How can a small helical protein grip a surface made mostly of loops, where charged side chains lie among prolines, glycines and aromatic rings? This site on a NUDIX domain protein from Rhodobacterales calls for matching both charge and shape. All structures and outcomes here are model predictions, untested by experiment.

Target: MTFSGAKLALFLGQKIVVILRDDKPDIPYPGHWDLPGGGREQEESPEVCALRETEEEIGLQLAPSDLVWSRRYSRPRGYVWFFVSHQPAGLVSDIRLGSEGQRWALMDPREYCEHPLAVPHFAEQLSGYLSEARA

Starting binder: NAGEPLTPPQRAALELFARRTEDEVVRALIRQVLAGEISAEEMIDKLEELYEASKGQGEAHRRAERNLRAMEEIVFGMP

Co-folded model of the target and the binder:
Amino acid sequence: MTFSGAKLALFLGQKIVVILRDDKPDIPYPGHWDLPGGGREQEESPEVCALRETEEEIGLQLAPSDLVWSRRYSRPRGYVWFFVSHQPAGLVSDIRLGSEGQRWALMDPREYCEHPLAVPHFAEQLSGYLSEARA
Amino acid sequence: NAGEPLTPPQRAALELFARRTEDEVVRALIRQVLAGEISAEEMIDKLEELYEASKGQGEAHRRAERNLRAMEEIVFGMP
């Protein structure tokens, strides 16, 4: 079973980078807080997919070795991957918002998990990471 | 009908999409799903058929692709 896409919970210090989705018709989850990531292109690995999307969406160039935790989820159309990276808070000065989304922000990860406008799939996946990291 | 029931957030996302879209075909499919008349997977299969049938039709093809991908994001959790 192949993979269809990947998302990244990117911690800059204690907070995660989130991207506010456009609020327009004909897109899913308009005006919701999203994580960097997107669909697979060509024959890239899940790690490369997450990193390519992160660079495209917020301008940060990370390496596969910067991904310190991963989990895949089975979906009818293939696996989806969820990655975590912890980076210094100062990297925030290098963020450049790409062509999609209204804006970016730093959000407390527990706030994201409980936020009424967080994309629900990713709030659940992040909650899983936070629970596992305490164990 | 659907393999797994739609969660309340998924139902809300479908309702919002159906309310705002100008595409009567995708709106009708969503309403059938919400009414339990077809499964979410059956809706995706139909949207795939429309996407394939619209090849070479310019805007109709782009619209079919957008609808398909949007429903996959809501229903399957695709990024």

Each variant is compared with the baseline, the best design so far, which is initially this 79-residue minibinder.

## Two smaller, polar residues

What does Phe17→Asp + Pro79→Ser do to the binder? It comes out far behind in the prediction, with no reliable placement on the target. In the baseline, Phe17 in helix 1 rests against target Asp26 and Ile27, while the C-terminal Pro79 meets target Gly5, Lys7, Gly38 and Val80. Both mutations remove nonpolar surface, and Asp17 may also repel Asp26.

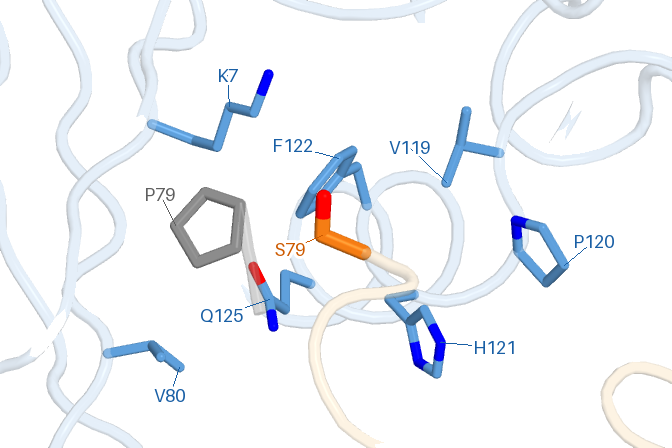
Pro79→Ser overlaid on the baseline pose near target Lys7, Val80 and Phe122, with the old side chain gray, the new one orange and target residues blue. The close-ups each come from a single predicted structure, whose polar contacts are dashed; the discussion ignores those that don't recur across predictions.

## Isoleucine and tryptophan

How does Glu72→Ile + Pro79→Trp fare? It scores far below the baseline. Position 72 in helix 4 gives up its salt bridge to target Arg77. Trp79 reaches target Ser4, Gly38 and Gly39 but leaves Lys7 and Val80, suggesting a poor fit for its large ring. Two backbone hydrogen bonds to target His121 also disappear.

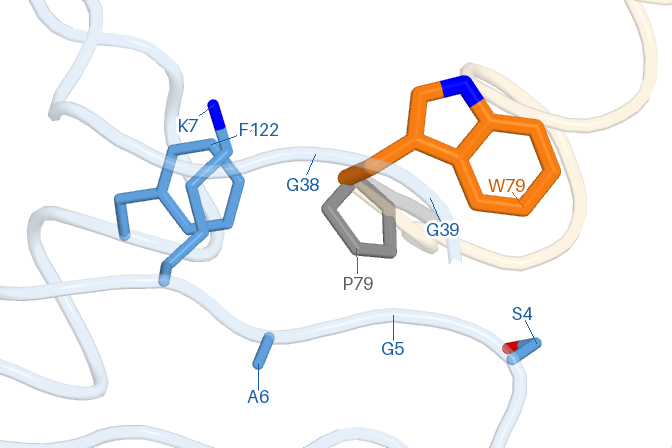
Pro79→Trp beside target Ser4, Lys7, Gly38 and Gly39.

## The C-terminal pair

What follows from Met78→Phe + Pro79→Ser? The modelled interface deteriorates sharply. Met78 lies along target Arg75 and Arg77, whereas Phe78 meets only Val80. Ser79 just grazes target Gly5 and Val80, so both tail residues lose packing.

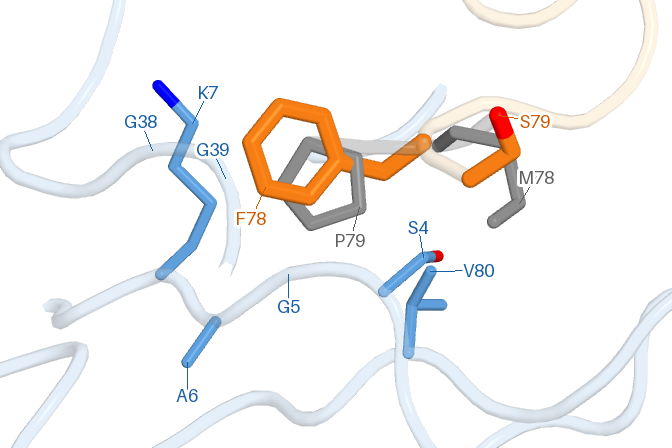
Met78→Phe + Pro79→Ser near target Gly5, Lys7 and Val80, with the old binder overlaid on the new pose.

## Within helix 3

What is the effect of Glu49→Ala + Tyr51→Val? The pair is predicted to boost binding and becomes the baseline. Neither position holds a steady target contact before or after, so the effect is presumably indirect. Elsewhere, binder Met78 gains target Val80 and binder Arg69 leaves the like-charged target Arg77, but binder Glu22 approaches target Asp26. The contacts offer no clear explanation.

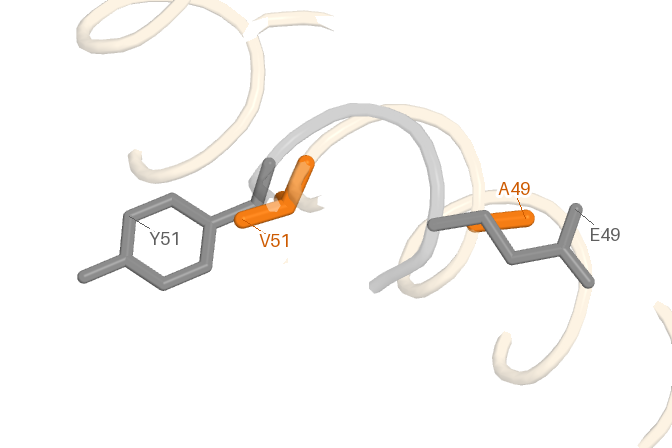
Glu49→Ala + Tyr51→Val, with no target residue near enough to draw.

## Two prolines

What happens with Pro9→Glu + Pro79→Val? This variant comes out ahead in the prediction, and both mutations carry forward. Glu9 in helix 1 still packs against target Pro120. Val79 retains target Gly5, Lys7, Gly38 and Val80 and trades Ala6 for Phe122, so its compact, branched side chain may suit this spot. Binder Asp45 also gains a salt bridge to target Arg77. Neither mutation can be credited alone.

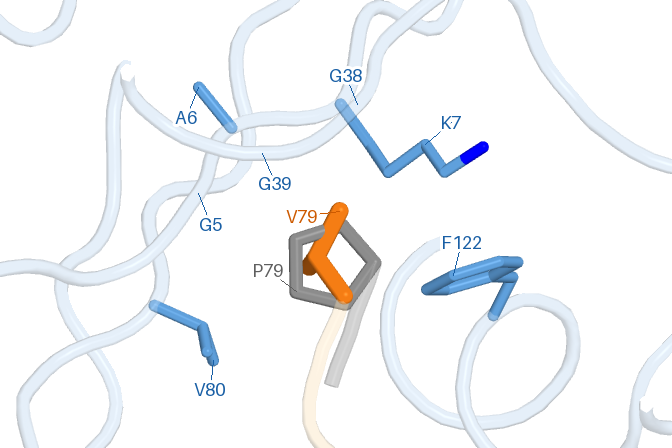
Pro79→Val among target Gly5, Lys7, Gly38, Val80 and Phe122.

## A pair of arginines

How does Glu48→Arg + Met78→Arg compare? Predicted binding diminishes greatly, and the binder shifts. Glu48 in helix 3 loses its salt bridge to target Arg77, as does Asp45. Arg78 makes only glancing contacts, whereas methionine packs against target Arg75, Arg77, Gly78 and Val80 and makes a backbone hydrogen bond to His121. Added positive charge probably suits this basic patch poorly.

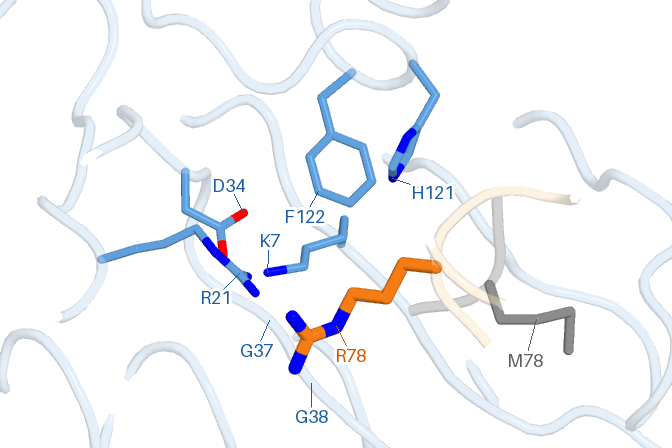
Met78→Arg near target Lys7, Gly38, His121 and Phe122.

## A pair of methionines

Where does Glu9→Met + Phe76→Met land? It scores far below the baseline. Met9 adds target His121 and Glu124 to its Pro120 contact. At the end of helix 4, however, Met76 lacks phenylalanine's packing on target Pro76 and its backbone hydrogen bond to Arg75. The binder moves, and its Glu73 loses a salt bridge to target Arg21. The aromatic ring may help seat this helix.

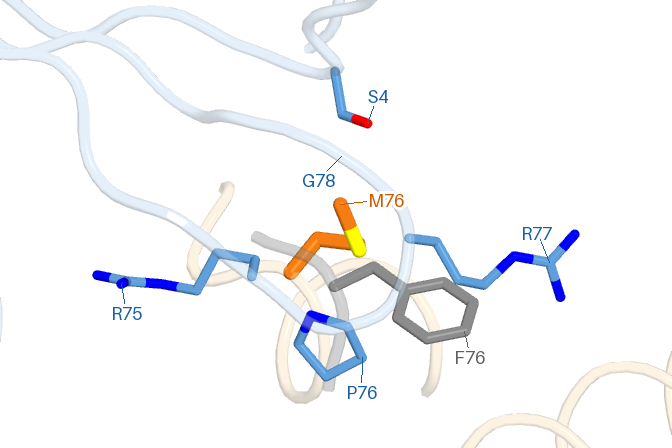
Phe76→Met near target Arg75, Pro76 and Arg77, with the old binder overlaid on the new pose.

## Aspartate and lysine

What does Glu22→Asp + Glu73→Lys change? The design falls behind in the prediction. Lys73 in helix 4 finds a salt bridge with target Asp34, but loses the one to Arg21 and sits near both that arginine and Lys7. In the loop after helix 1, Asp22 lies close to target Asp26, which glutamate only brushes. Repulsion at either position could outweigh the new pairing.

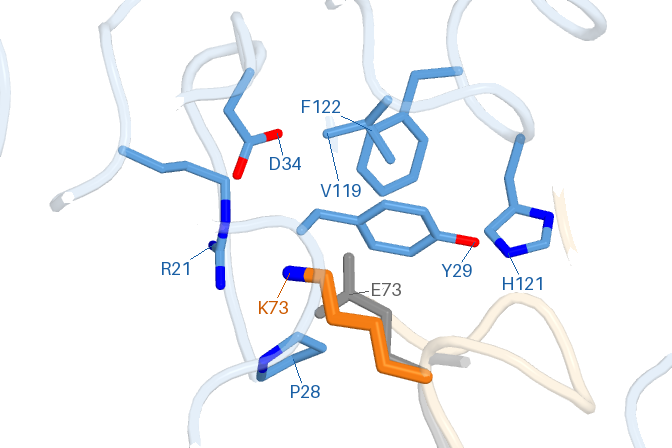
Glu73→Lys near target Arg21, Tyr29, Asp34 and His121.

## Beside the target's aspartate

What comes of Phe17→Leu + Asn67→Ser? The modelled interface deteriorates severely. Leu17 keeps target Asp26 but loses Ile27, and Ser67 in helix 4 drops asparagine's faint contact with Asp26. Leucine is hydrophobic, but may lack the broad face needed to cover this loop.

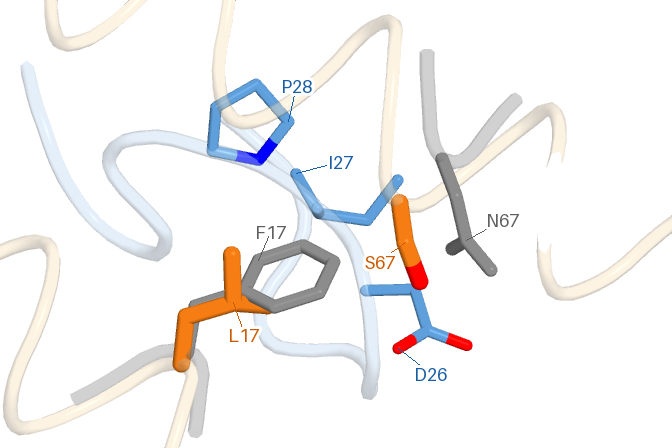
Phe17→Leu + Asn67→Ser beside target Asp26, Ile27 and Pro28.

## Two leucines

How is binding affected by Phe17→Leu + Ile74→Leu? It is predicted to diminish sharply. This time Leu17 touches both target Asp26 and Ile27, so losing Ile27 cannot explain every leucine result. Leu74 in helix 4 keeps target Pro28 but loses Tyr29, and the binder repositions. Side-chain shape appears to matter even between isomers.

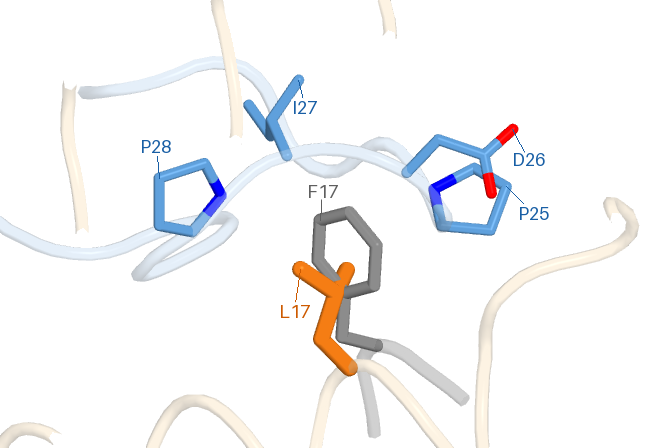
Phe17→Leu beside target Pro25, Asp26, Ile27 and Pro28.

## Tryptophan and glutamate

What about Ala13→Trp + Met78→Glu? The variant scores far below the baseline and has no dependable bound arrangement. Ala13 in helix 1 sits against target Tyr29, where tryptophan may not fit. Glutamate might seem a match for the target arginines around position 78, but it gives up methionine's nonpolar surface. Either mutation could be responsible.

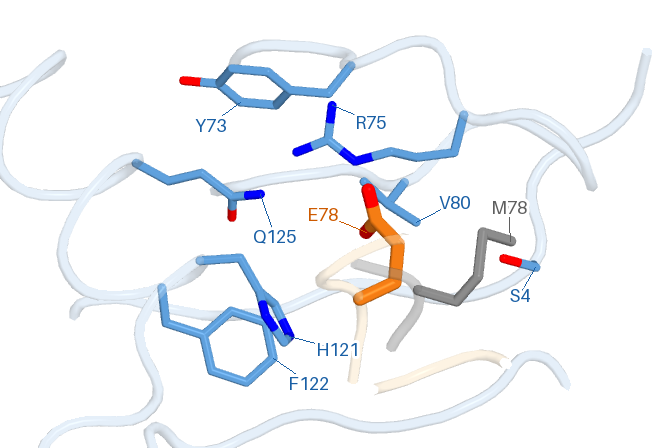
Met78→Glu overlaid on the baseline pose near target Arg75, Val80 and His121.

## Lysine and arginine

How does the binder respond to Leu16→Lys + Glu73→Arg? It comes out far behind in the prediction, and its placement is uncertain. Lys16 puts a charge where leucine in helix 1 covers target Pro30. Arg73, like lysine before it, removes the acidic partner of target Arg21 and probably introduces repulsion.

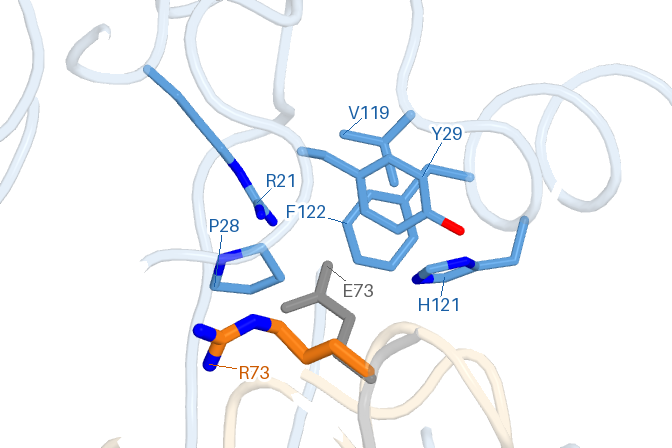
Glu73→Arg overlaid on the baseline pose near target Arg21, Pro28, Tyr29 and His121.

## Where helix meets tail

What results from Phe76→Val + Gly77→Asp? The modelled interface deteriorates greatly. Val76 still touches target Pro76 and Arg77, but the backbone hydrogen bond to Arg75 passes to binder Asp77, which also bonds to target Ser4. Binder Glu73 loses its packing on target Tyr29 and His121. Removing either the ring or glycine's flexibility may unsettle the helix end.

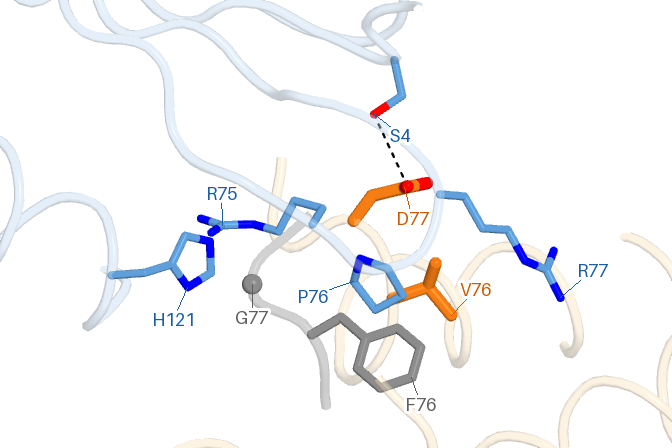
Phe76→Val + Gly77→Asp near target Ser4, Arg75, Pro76 and Arg77.

## Hydrophobic exchanges

How does Phe17→Leu + Val79→Ile score? It falls far below the baseline, with no trustworthy docking position. The extra carbon of Ile79 might crowd valine's place between target Lys7 and Phe122. However, Leu17 again removes the ring from target Asp26 and Ile27, so isoleucine cannot be judged separately.

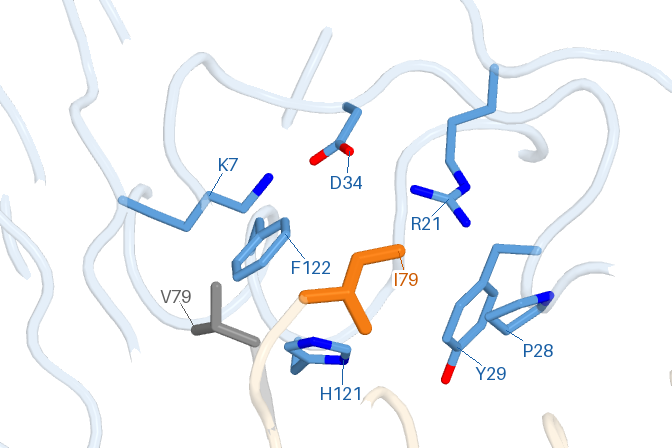
Val79→Ile with target Lys7, Arg21, His121 and Phe122.

## Shorter side chains

What does Arg20→Val + Met78→Ala bring? The prediction is a steep drop in binding. Val20 in helix 1 keeps target Pro25 but cannot form arginine's salt bridge to Asp23. Ala78 only skims target Val80 and His121, apparently too short to replace methionine.

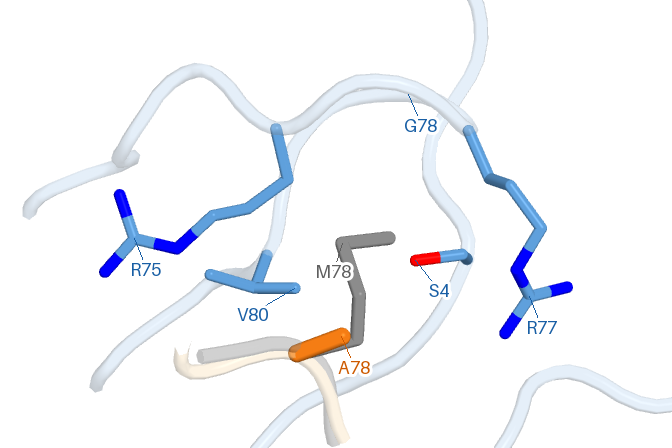
Met78→Ala near target Arg75, Arg77, Gly78 and Val80.

## Trading sulfur and rings

Where does Phe17→Met + Met78→Tyr stand? It comes out far behind in the prediction. Met17 retains target Asp26 and Ile27, but Tyr78 leaves methionine's site for target Gly5, Gly38 and Gly39. The binder shifts, and its Thr21 loses a hydrogen bond to target Asp26. As with Phe78, a rigid ring seems unable to reproduce methionine's fit.

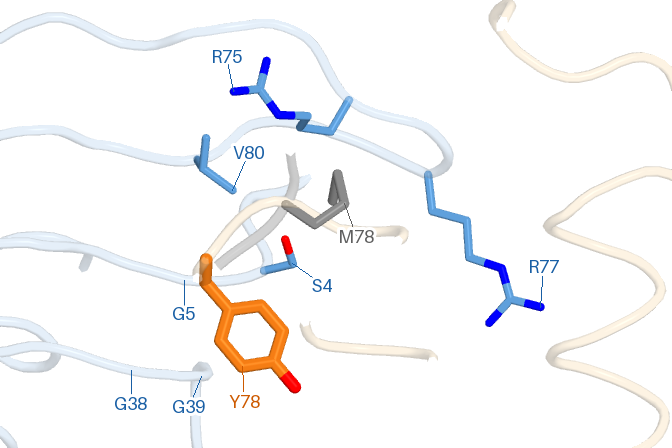
Met78→Tyr near target Gly5, Gly38, Gly39 and Arg75.

## Two loop positions

What is the outcome of Ala2→Pro + Glu22→Ser? The modelled interface improves, and both mutations are kept. Pro2 packs against target Pro76, where alanine has no lasting contact. Ser22 only brushes target Asp26, as glutamate does, but carries no negative charge. Added packing, reduced repulsion or both may account for the gain.

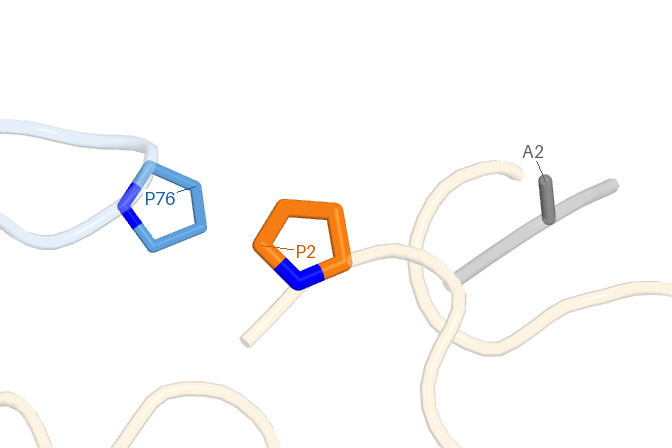
Ala2→Pro beside target Pro76, with the old binder overlaid on the new pose.

## What the predictions favor

The best design scores far above the starting binder and has a confidently modelled interface. It carries Ala2→Pro + Pro9→Glu + Glu22→Ser + Glu49→Ala + Tyr51→Val + Pro79→Val.

Final binder: NPGEPLTPEQRAALELFARRTSDEVVRALIRQVLAGEISAEEMIDKLEALVEASKGQGEAHRRAERNLRAMEEIVFGMV

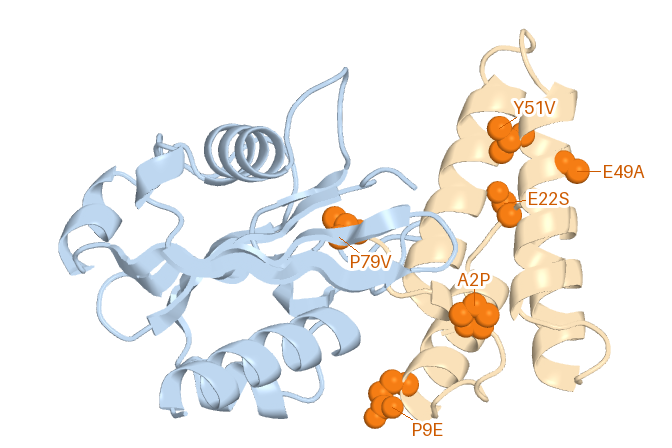
The whole final complex, with the target pale blue, the binder pale orange and side chains that differ from the start as orange spheres.

Because mutations come in pairs, individual preferences remain inferences. Against the target loop from Asp23 to Pro30, the predictions favor close nonpolar packing by binder Ala13, Leu16, Phe17 and Ile74, supported by the Arg20 salt bridge and Thr21 hydrogen bond. They favor acids opposite the target's arginines: Glu73 for Arg21, and Asp45 and Glu48 for Arg77.

Around target Arg75, Pro76, Val80 and Phe122, the favored binder has an aromatic Phe76, a flexible Gly77, a long, pliable Met78 and a compact, hydrophobic Val79, with Pro2 alongside. The predictions argue against positive charge at binder positions 48 and 73, serine or tryptophan at 79, and possibly an acid at 22. Every variant that replaces Phe17, Phe76 or Met78 scores far lower, even with another hydrophobic residue in its place.